# Fitting a minibinder to an AbiEii/AbiGii family toxin

The surface this binder covers is a patch of strands and loops, where tyrosine, methionine and leucine side chains lie among charged and polar neighbours. It belongs to a bacterial nucleotidyl transferase of the AbiEii/AbiGii toxin family.

Target sequence: MATELEILRVVSDRLTTQGLAFMLTGSFALAFYATPRMTRDLDLVVALVEADVEGLVAAFEADFYIDADAARSAIRTEQLFNLMHLASGIKVDLIVRKAAPYRQLEFSRRQAVDLAGIRTWIVSREDLILSKLVWARDSGSELQLRDVRALLDTTADSGYLRDWAARLGVSALLEKVSS

Starting minibinder, 73 residues: MRRAEFVRVFERIAAHSRPARAFLEELRERGPEEAVEVIRRLKSPLLERTVRAFMRVHGARSLEEFLRRLFAE

Folding the sequences together gives this model.
């Protein structure tokens, strides 16, 4: 059975071969920066347009469940669609990069990393914090705030965080977890 | 491949695919023969491709026989 890391390598390599820019985010990205917690899913933000769908399907259909219509719908609505690795059942959420200015900035700040021997791209620590704060505001999730506390350390750019927390309407939450 | 692994994989697909959900439900309720018939009846290219790829990656020659083996007591 393939592991989540093996699937990250496969997906990263195939997206790169297709010339598609992407970044790892979500709980697996949290494990890179902080204490890991169990996760079975991979979350990648991908810069996609509808013209990319045919190549994407061809790259994945031999060993993943992939639905071309779901991909097209996600691109049109700036949502997500899933890949499922058929041998392992590992789910990969492909999140379409949104046009909103902050989401473009976030994506531009993605970092090339070696994650356990896998060359890939990851969301910045600061942007992961901001994304979790927005999620926590919208959902009330204490898990997201716990994740933010785990991500905060002395290396985080506090100026960037405060500026964008204000712009995103999450300053109160950032203050709460910073104390 | 074991029954639990098969079910786990197809449950995840079924969450996002009505044809896959129908297939899995029929397999659970009526068994392999009826589930294979659902694939034929639905005529879903996505489900057919998914099942074919699944059989290829797991080395199965006959879907009905493979499923019968997995769901026998």
């Amino acid at each position: 059975m393939a592991t989540e890391l093996e699937i990250l390598r496969v997906v990263s390599d195939r997206l790169t071969t297709q010339g598609l820019a992407f970044m790892l985010t979500g709980s697996f990205a949290l494990a890179f920066y902080a204490t890991p917690r169990m996760t079975r899913d991979l979350d990648l933000v991908v810069a996609l347009v509808e013209a990319d769908v045919e190549g994407l399907v061809a790259a994945f259909e031999a060993d993943f469940y992939i639905d071309a219509d779901a991909a097209r719908s996600a691109i049109r609505t700036e949502q997500l669609f899933n890949l499922m690795h058929l041998a392992s059942g590992i789910k990969v959420d492909l999140i379409v990069r949104k046009a909103a200015p902050y989401r473009q900035l976030e994506f531009s700040r993605r970092q090339a990393v070696d994650l356990a021997g896998i060359r890939t791209w990851i969301v910045s620590r600061e942007d992961l914090i901001l994304s979790k704060l927005v999620w926590a505001r919208d959902s009330g999730s204490e898990l997201q705030l716990r994740d933010v506390r785990a991500l905060l350390d002395t290396t985080a750019d506090s100026g960037y965080l405060r500026d964008w927390a204000a712009r995103l309407g999450v300053s109160a939450l950032l203050e709460k977890v910073s104390s | 491949m074991r029954r639990a692994e098969f079910v786990r994989v197809f449950e995840r697909i079924a969450a996002h695919s009505r044809p896959a959900r129908a297939f899995l439900e029929e397999l659970r309720e009526r068994g392999p023969e009826e589930a294979v018939e659902v694939i034929r009846r639905l005529k879903s290219p996505l489900l057919e491709r998914t099942v074919r790829a699944f059989m290829r990656v797991h080395g199965a020659r006959s879907l009905e026989e493979f499923l019968r083996r997995l769901f026998a007591e």

The binder meets the target through helices 1 and 4. Each mutant carries edits to the binder and is compared with the reference, the best design so far. All structures and outcomes reflect a computed view of the interface, not laboratory measurements.

## 1. p.Arg56His

Arg56, on helix 4, only grazes the target's Ala62. Would a histidine mutant outcompete the starting design? No, it is predicted to lose. It has no reliable placement on the target, and so faint an original contact does not explain why.

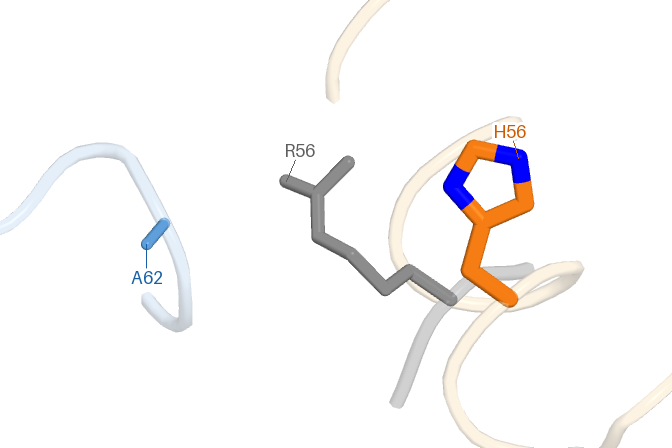
The p.Arg56His edit is overlaid on the reference pose near target Ala62, with the old side chain gray, the new one orange and the target blue. Here and below, any dashes link polar atoms that lie close in one sampled model; only those that persist from model to model count as bonds in the text.

## 2. p.Ile13His/p.Leu46Val/p.Arg56Tyr

Ile13 on helix 1 rests against target Tyr65 and Met84. On helix 4, Leu46 meets target Tyr65 and Asp67, and Arg56 brushes Ala62. Do these edits cost affinity? Yes, predicted affinity falls. No convincing complex emerges. Disturbed packing around Tyr65 may be responsible, but the edits cannot be judged separately.

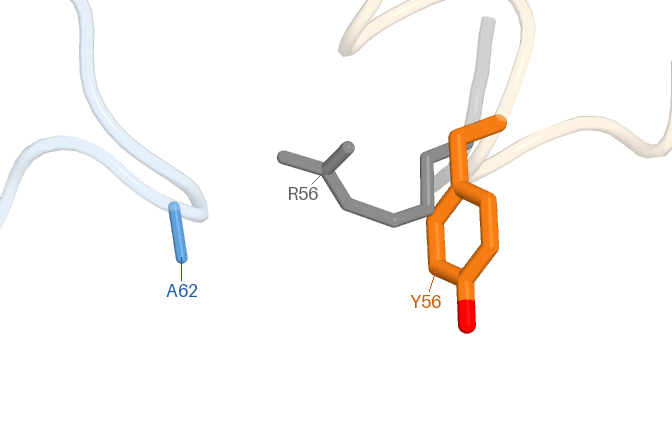
The p.Arg56Tyr edit is overlaid on the reference pose beside target Ala62.

## 3. p.Glu5Leu

Glu5, early in helix 1, hardly reaches target Met1. How does leucine compare? It probably outperforms the reference, and the edit is carried forward. Leu5 lies against target Ser88, while binder His16 stops packing against target Asn82. An uncharged side chain may sit more comfortably beside the Ser88 loop.

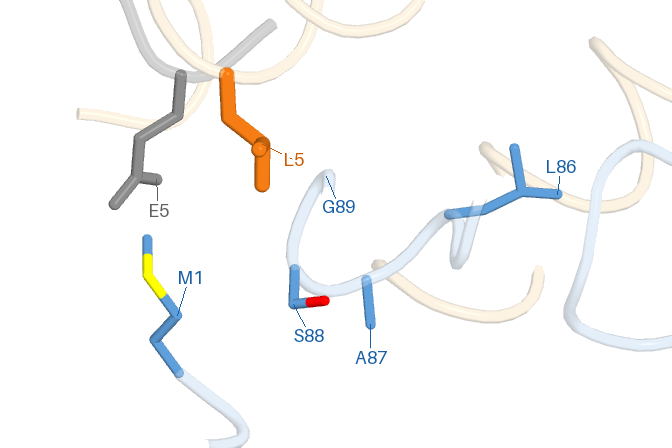
The p.Glu5Leu edit is shown with target Met1 and Leu86 through Gly89.

## 4. p.Arg49Met

Arg49 on helix 4 forms a salt bridge with target Glu61. Would methionine beat the reference? No, it is expected to lose heavily. The binder's position becomes uncertain. Methionine is long but neutral, which suggests that the charge pairing matters.

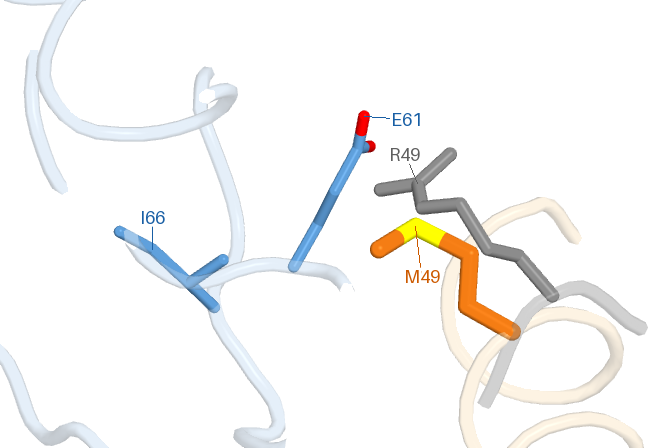
The p.Arg49Met edit is overlaid on the reference pose near target Glu61 and Ile66.

## 5. p.His16Asn

His16 on helix 1 hydrogen-bonds to target Asn82. Do we lose affinity with asparagine? No, we are predicted to gain it, and this mutant becomes the reference. Asn16 only skims Asn82, so the hydrogen bond appears dispensable, though the contacts leave the gain unexplained.

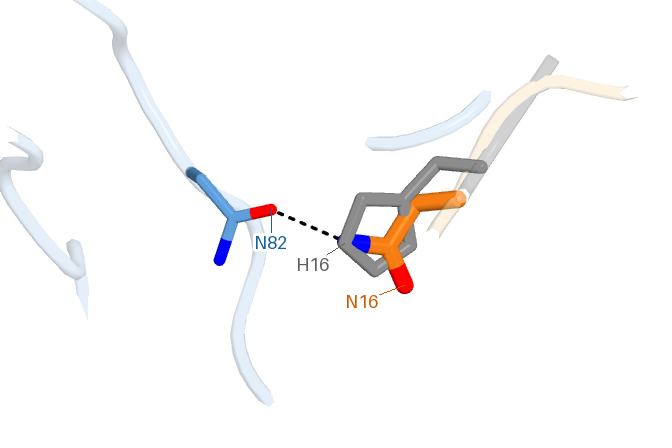
The p.His16Asn edit is shown beside target Asn82.

## 6. p.Phe54Ile

Phe54 on helix 4 leans on target Leu86. How does isoleucine fare? It probably falls far short of the reference. No dependable binding arrangement appears, perhaps because a shorter, branched side chain cannot fill the space the ring leaves.

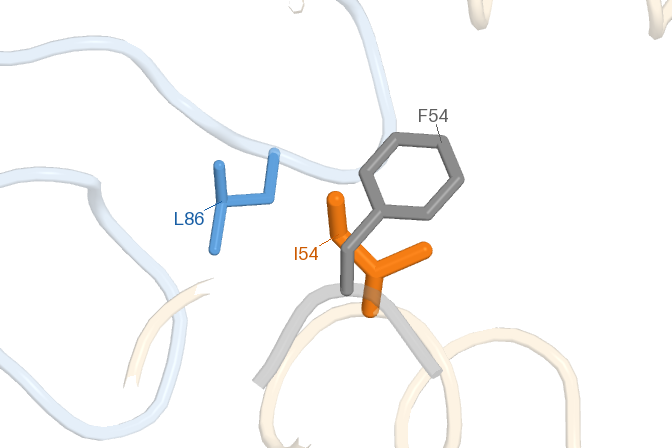
The p.Phe54Ile edit is shown beside target Leu86.

## 7. p.Arg12Lys/p.Leu67Ala/p.Leu70Tyr

Arg12 on helix 1 forms a salt bridge with target Asp41, rests on Met84 and hydrogen-bonds to the Gly89 backbone. The binder's Leu67 and Leu70, on helix 5, make no consistent target contact. Would this mutant outcompete the reference? Yes, by a wide predicted margin, and all three edits are kept.

Lys12 retains the Met84 and Gly89 contacts without the salt bridge, while Ala67 and Tyr70 stay out of the interface. Binder Val9 gains packing against target Leu86 and Gly89, and binder Ser17 against Tyr65, as Leu5 eases away from target Ser88. The binder may be settling into a better fit, but no single edit can take the credit.

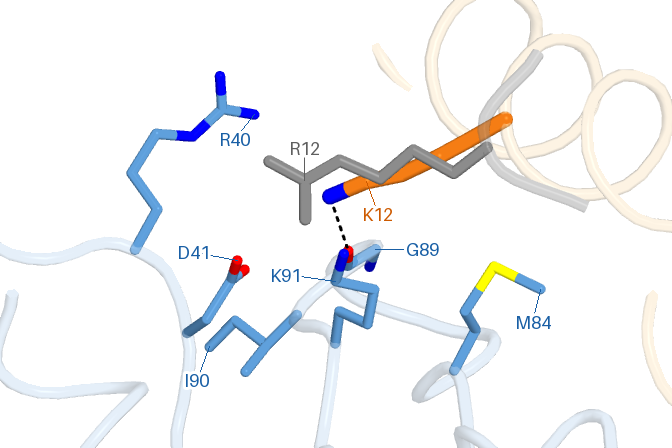
The p.Arg12Lys edit is shown with target residues including Asp41, Met84 and Gly89.

## 8. p.Val9Tyr/p.Ser17Tyr/p.Phe54Tyr

Val9 on helix 1 touches target Leu86 and Gly89, Ser17 in the following loop meets target Tyr65, and Phe54 also contacts Leu86. Do tyrosines at all three positions cost affinity? Yes, modelled affinity drops sharply. The mutant finds no clear docking position. The added bulk may crowd the interface, though which edit matters most is unknown.

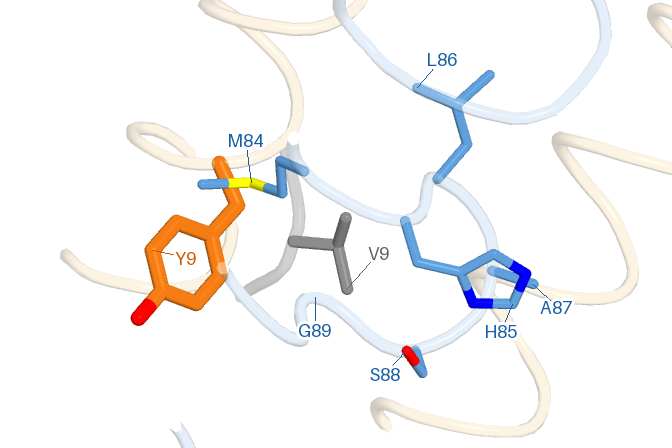
The p.Val9Tyr edit is shown with target Met84 through Gly89.

## 9. p.Val9Ser/p.Arg49Asn/p.Val57Leu

Val9 sits against target Leu86 and Gly89, Arg49 pairs with target Glu61, and Val57 on helix 4 covers target Leu86 and Ala87. How does the combination compare? It probably does much worse than the reference. Its placement is unresolved. Removing the Arg49 charge echoes mutant 4, but either valine edit could contribute.

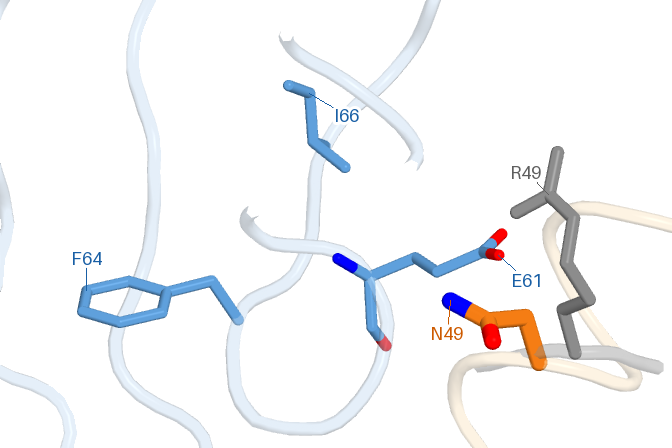
The p.Arg49Asn edit is overlaid on the reference pose near target Glu61, Phe64 and Ile66.

## 10. p.Val9Leu

Val9 nestles against target Leu86 and Gly89. Would leucine win out? No, it would plausibly lose. Leu9 contacts target Ser88 instead, suggesting that the longer side chain does not fit where valine sits.

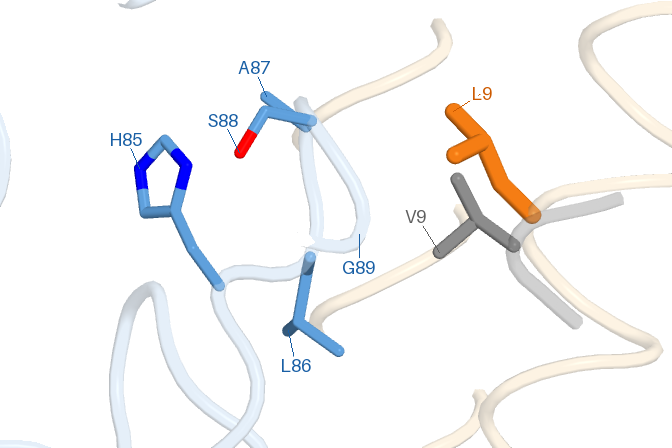
The p.Val9Leu edit is shown with target His85 through Gly89.

## 11. p.Phe54Ile

Phe54 still rests on target Leu86 in the reference set by mutant 7. Does isoleucine cost affinity in this background? Yes, predicted affinity falls steeply. Ile54 reaches Leu86, but binder Val9 loses its contact with target Gly89. The ring may help position helix 1 as well as touching the target.

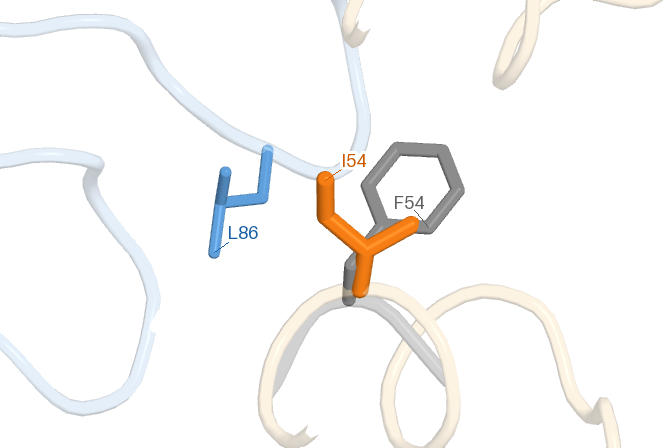
The p.Phe54Ile edit appears next to target Leu86.

## 12. p.Ser17Glu

The binder's loop residue Ser17 lies against target Tyr65. What does glutamate do here? It probably underperforms the reference badly. Glu17 keeps the packing and even adds a hydrogen bond to Tyr65, so contacts alone do not explain the result. Partly burying a charge may cost more than the bond returns.

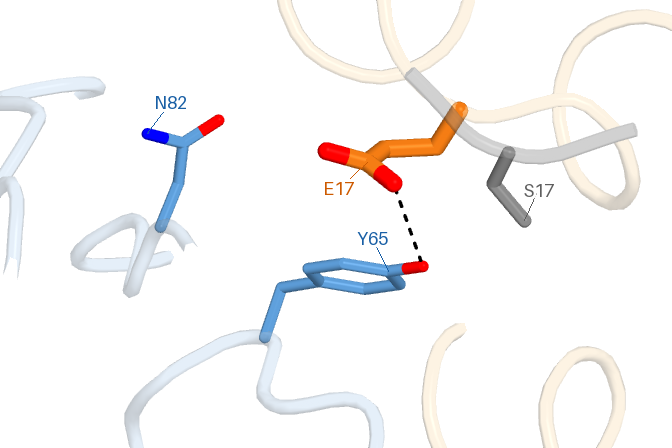
The p.Ser17Glu edit is shown with target Tyr65 and Asn82.

## 13. p.Leu5Gln/p.Lys12Tyr/p.Ser17Val

Leu5 brushes target Ala87 and Ser88, Lys12 engages target Met84 and the Gly89 backbone, and Ser17 meets target Tyr65. Would this mutant displace the reference? No, it is predicted to trail far behind.

Gln5 hydrogen-bonds to the Ala87 backbone, Tyr12 lies against target Met84 and Lys91 without the Gly89 bond, and Val17 still touches Tyr65. Binder Ile13 loses Tyr65, however, and binder Arg8 comes close to target Arg40. Lost packing and charge repulsion may outweigh the new contacts, with no one edit clearly to blame.

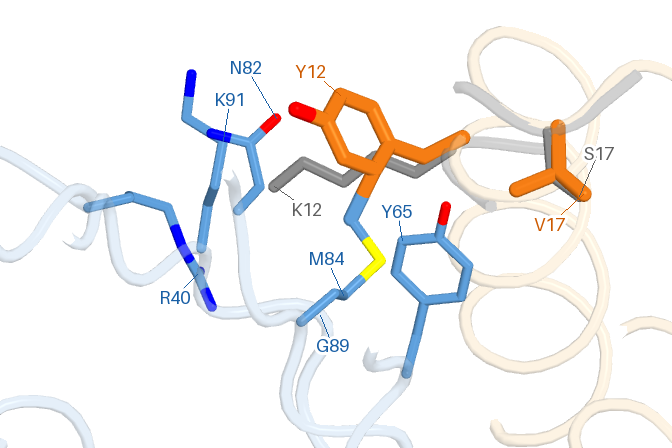
The p.Lys12Tyr/p.Ser17Val edits are shown with target residues including Arg40, Tyr65, Met84 and Lys91.

## 14. p.Phe54Met

The Phe54 ring contacts target Leu86. Do we give up affinity with methionine? Yes, computed affinity falls. Met54 keeps the contact, and the setback is milder than with isoleucine, possibly because a flexible chain better mimics the ring's reach.

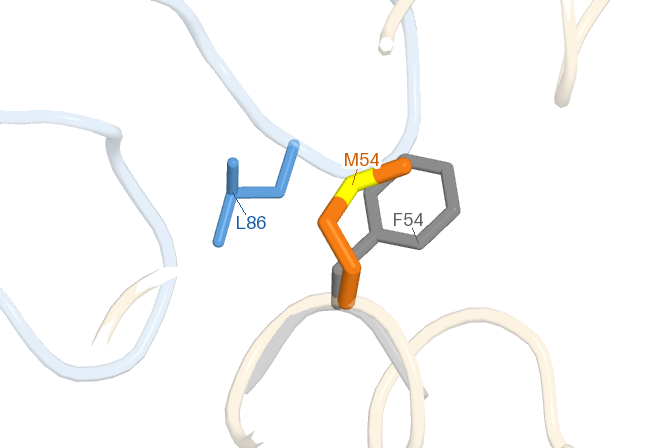
The p.Phe54Met edit is shown beside target Leu86.

## 15. p.Lys12Met

Lys12 lies along target Met84 and hydrogen-bonds to the Gly89 backbone. How does methionine measure up? It probably matches the reference, which keeps its lysine. Met12 preserves only the Met84 packing, hinting that a long, flexible chain matters more here than the charge or hydrogen bond.

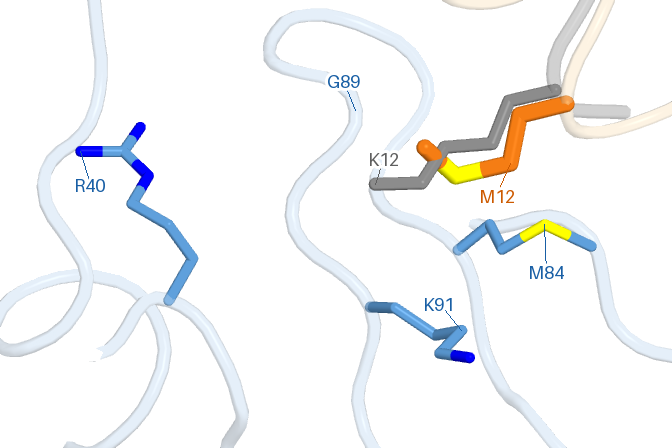
The p.Lys12Met edit is shown with target Arg40, Met84, Gly89 and Lys91.

## 16. p.Leu46Ile

Leu46 presses against target Tyr65 and Asp67. Would its isomer compete better? No, isoleucine is expected to lose. Ile46 touches the same residues, so the contacts offer no explanation. Branching nearer the backbone may suit this helical site less well.

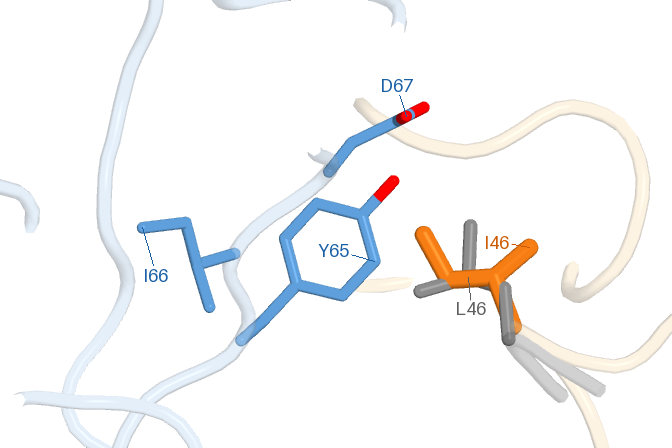
The p.Leu46Ile edit is shown with target Tyr65, Ile66 and Asp67.

## 17. p.Phe54Val

If valine replaces Phe54 opposite target Leu86, do we lose affinity? Yes, the predicted loss is large. Val54 scarcely reaches Leu86, and binder Val9 again comes away from target Gly89. Valine seems too short to stand in for the ring.

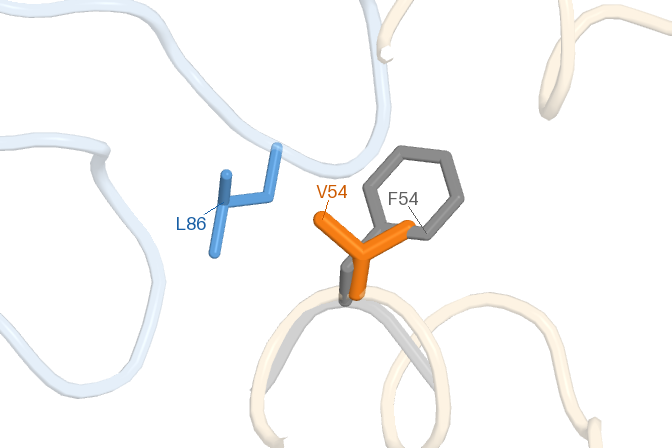
The p.Phe54Val edit is shown beside target Leu86.

## 18. p.His58Met

His58 on helix 4 hydrogen-bonds to the backbone of target Leu86 and rests on Ala87. How does methionine compare? It probably performs far below the reference. No trustworthy bound arrangement emerges, plausibly because methionine cannot reproduce histidine's hydrogen bond.

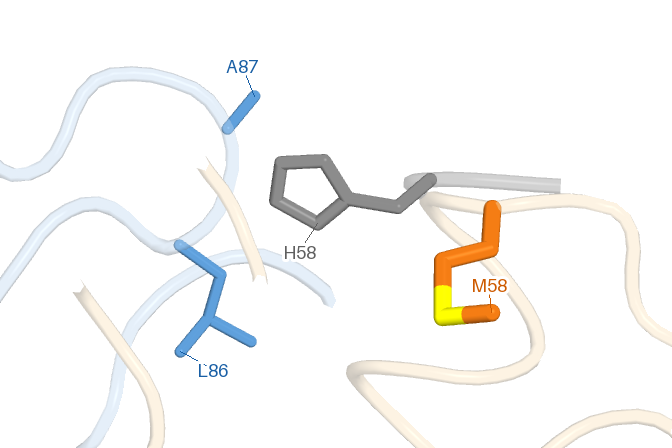
The p.His58Met edit is shown with target Leu86 and Ala87.

## What this target wants

The best design is mutant 7, predicted to be far better than the start. Altogether it carries p.Glu5Leu/p.Arg12Lys/p.His16Asn/p.Leu67Ala/p.Leu70Tyr, and its interface is modelled with confidence.

Final sequence: MRRALFVRVFEKIAANSRPARAFLEELRERGPEEAVEVIRRLKSPLLERTVRAFMRVHGARSLEEFARRYFAE

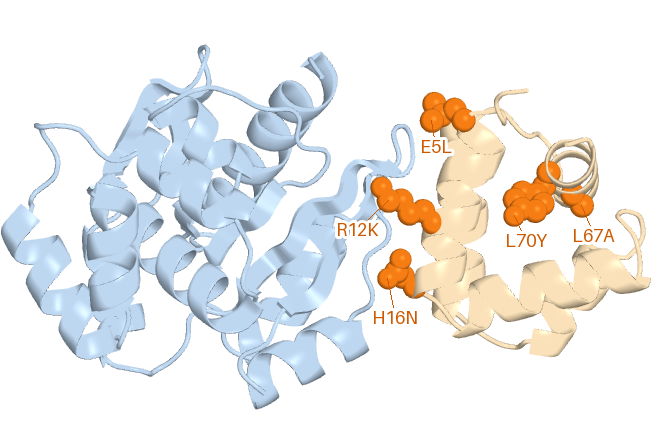
The final complex shows the target in pale blue and the binder in pale orange, with side chains that differ from the start as orange spheres.

The predictions favor closely fitted nonpolar side chains around target Leu86, supplied by binder Val9, Phe54 and Val57, with His58 bonding to the target backbone. Phenylalanine at 54 beats methionine and far outdoes isoleucine or valine, while valine at 9 beats leucine.

Target Tyr65 anchors another cluster, formed by binder Ile13, Ser17, Leu46 and Thr50. Here the predictions prefer leucine to isoleucine at 46, and small, neutral serine to glutamate at 17. They also favor keeping the positive Arg49 opposite target Glu61. Target Met84 is covered by binder Asn16 and a long, flexible side chain at 12, either lysine or methionine. At the edge, position 5 does better with leucine than with glutamate.

The edits to avoid, on these predictions, are those that shrink Phe54, enlarge Val9, neutralize Arg49, put a negative charge at 17 or remove the His58 hydrogen bond.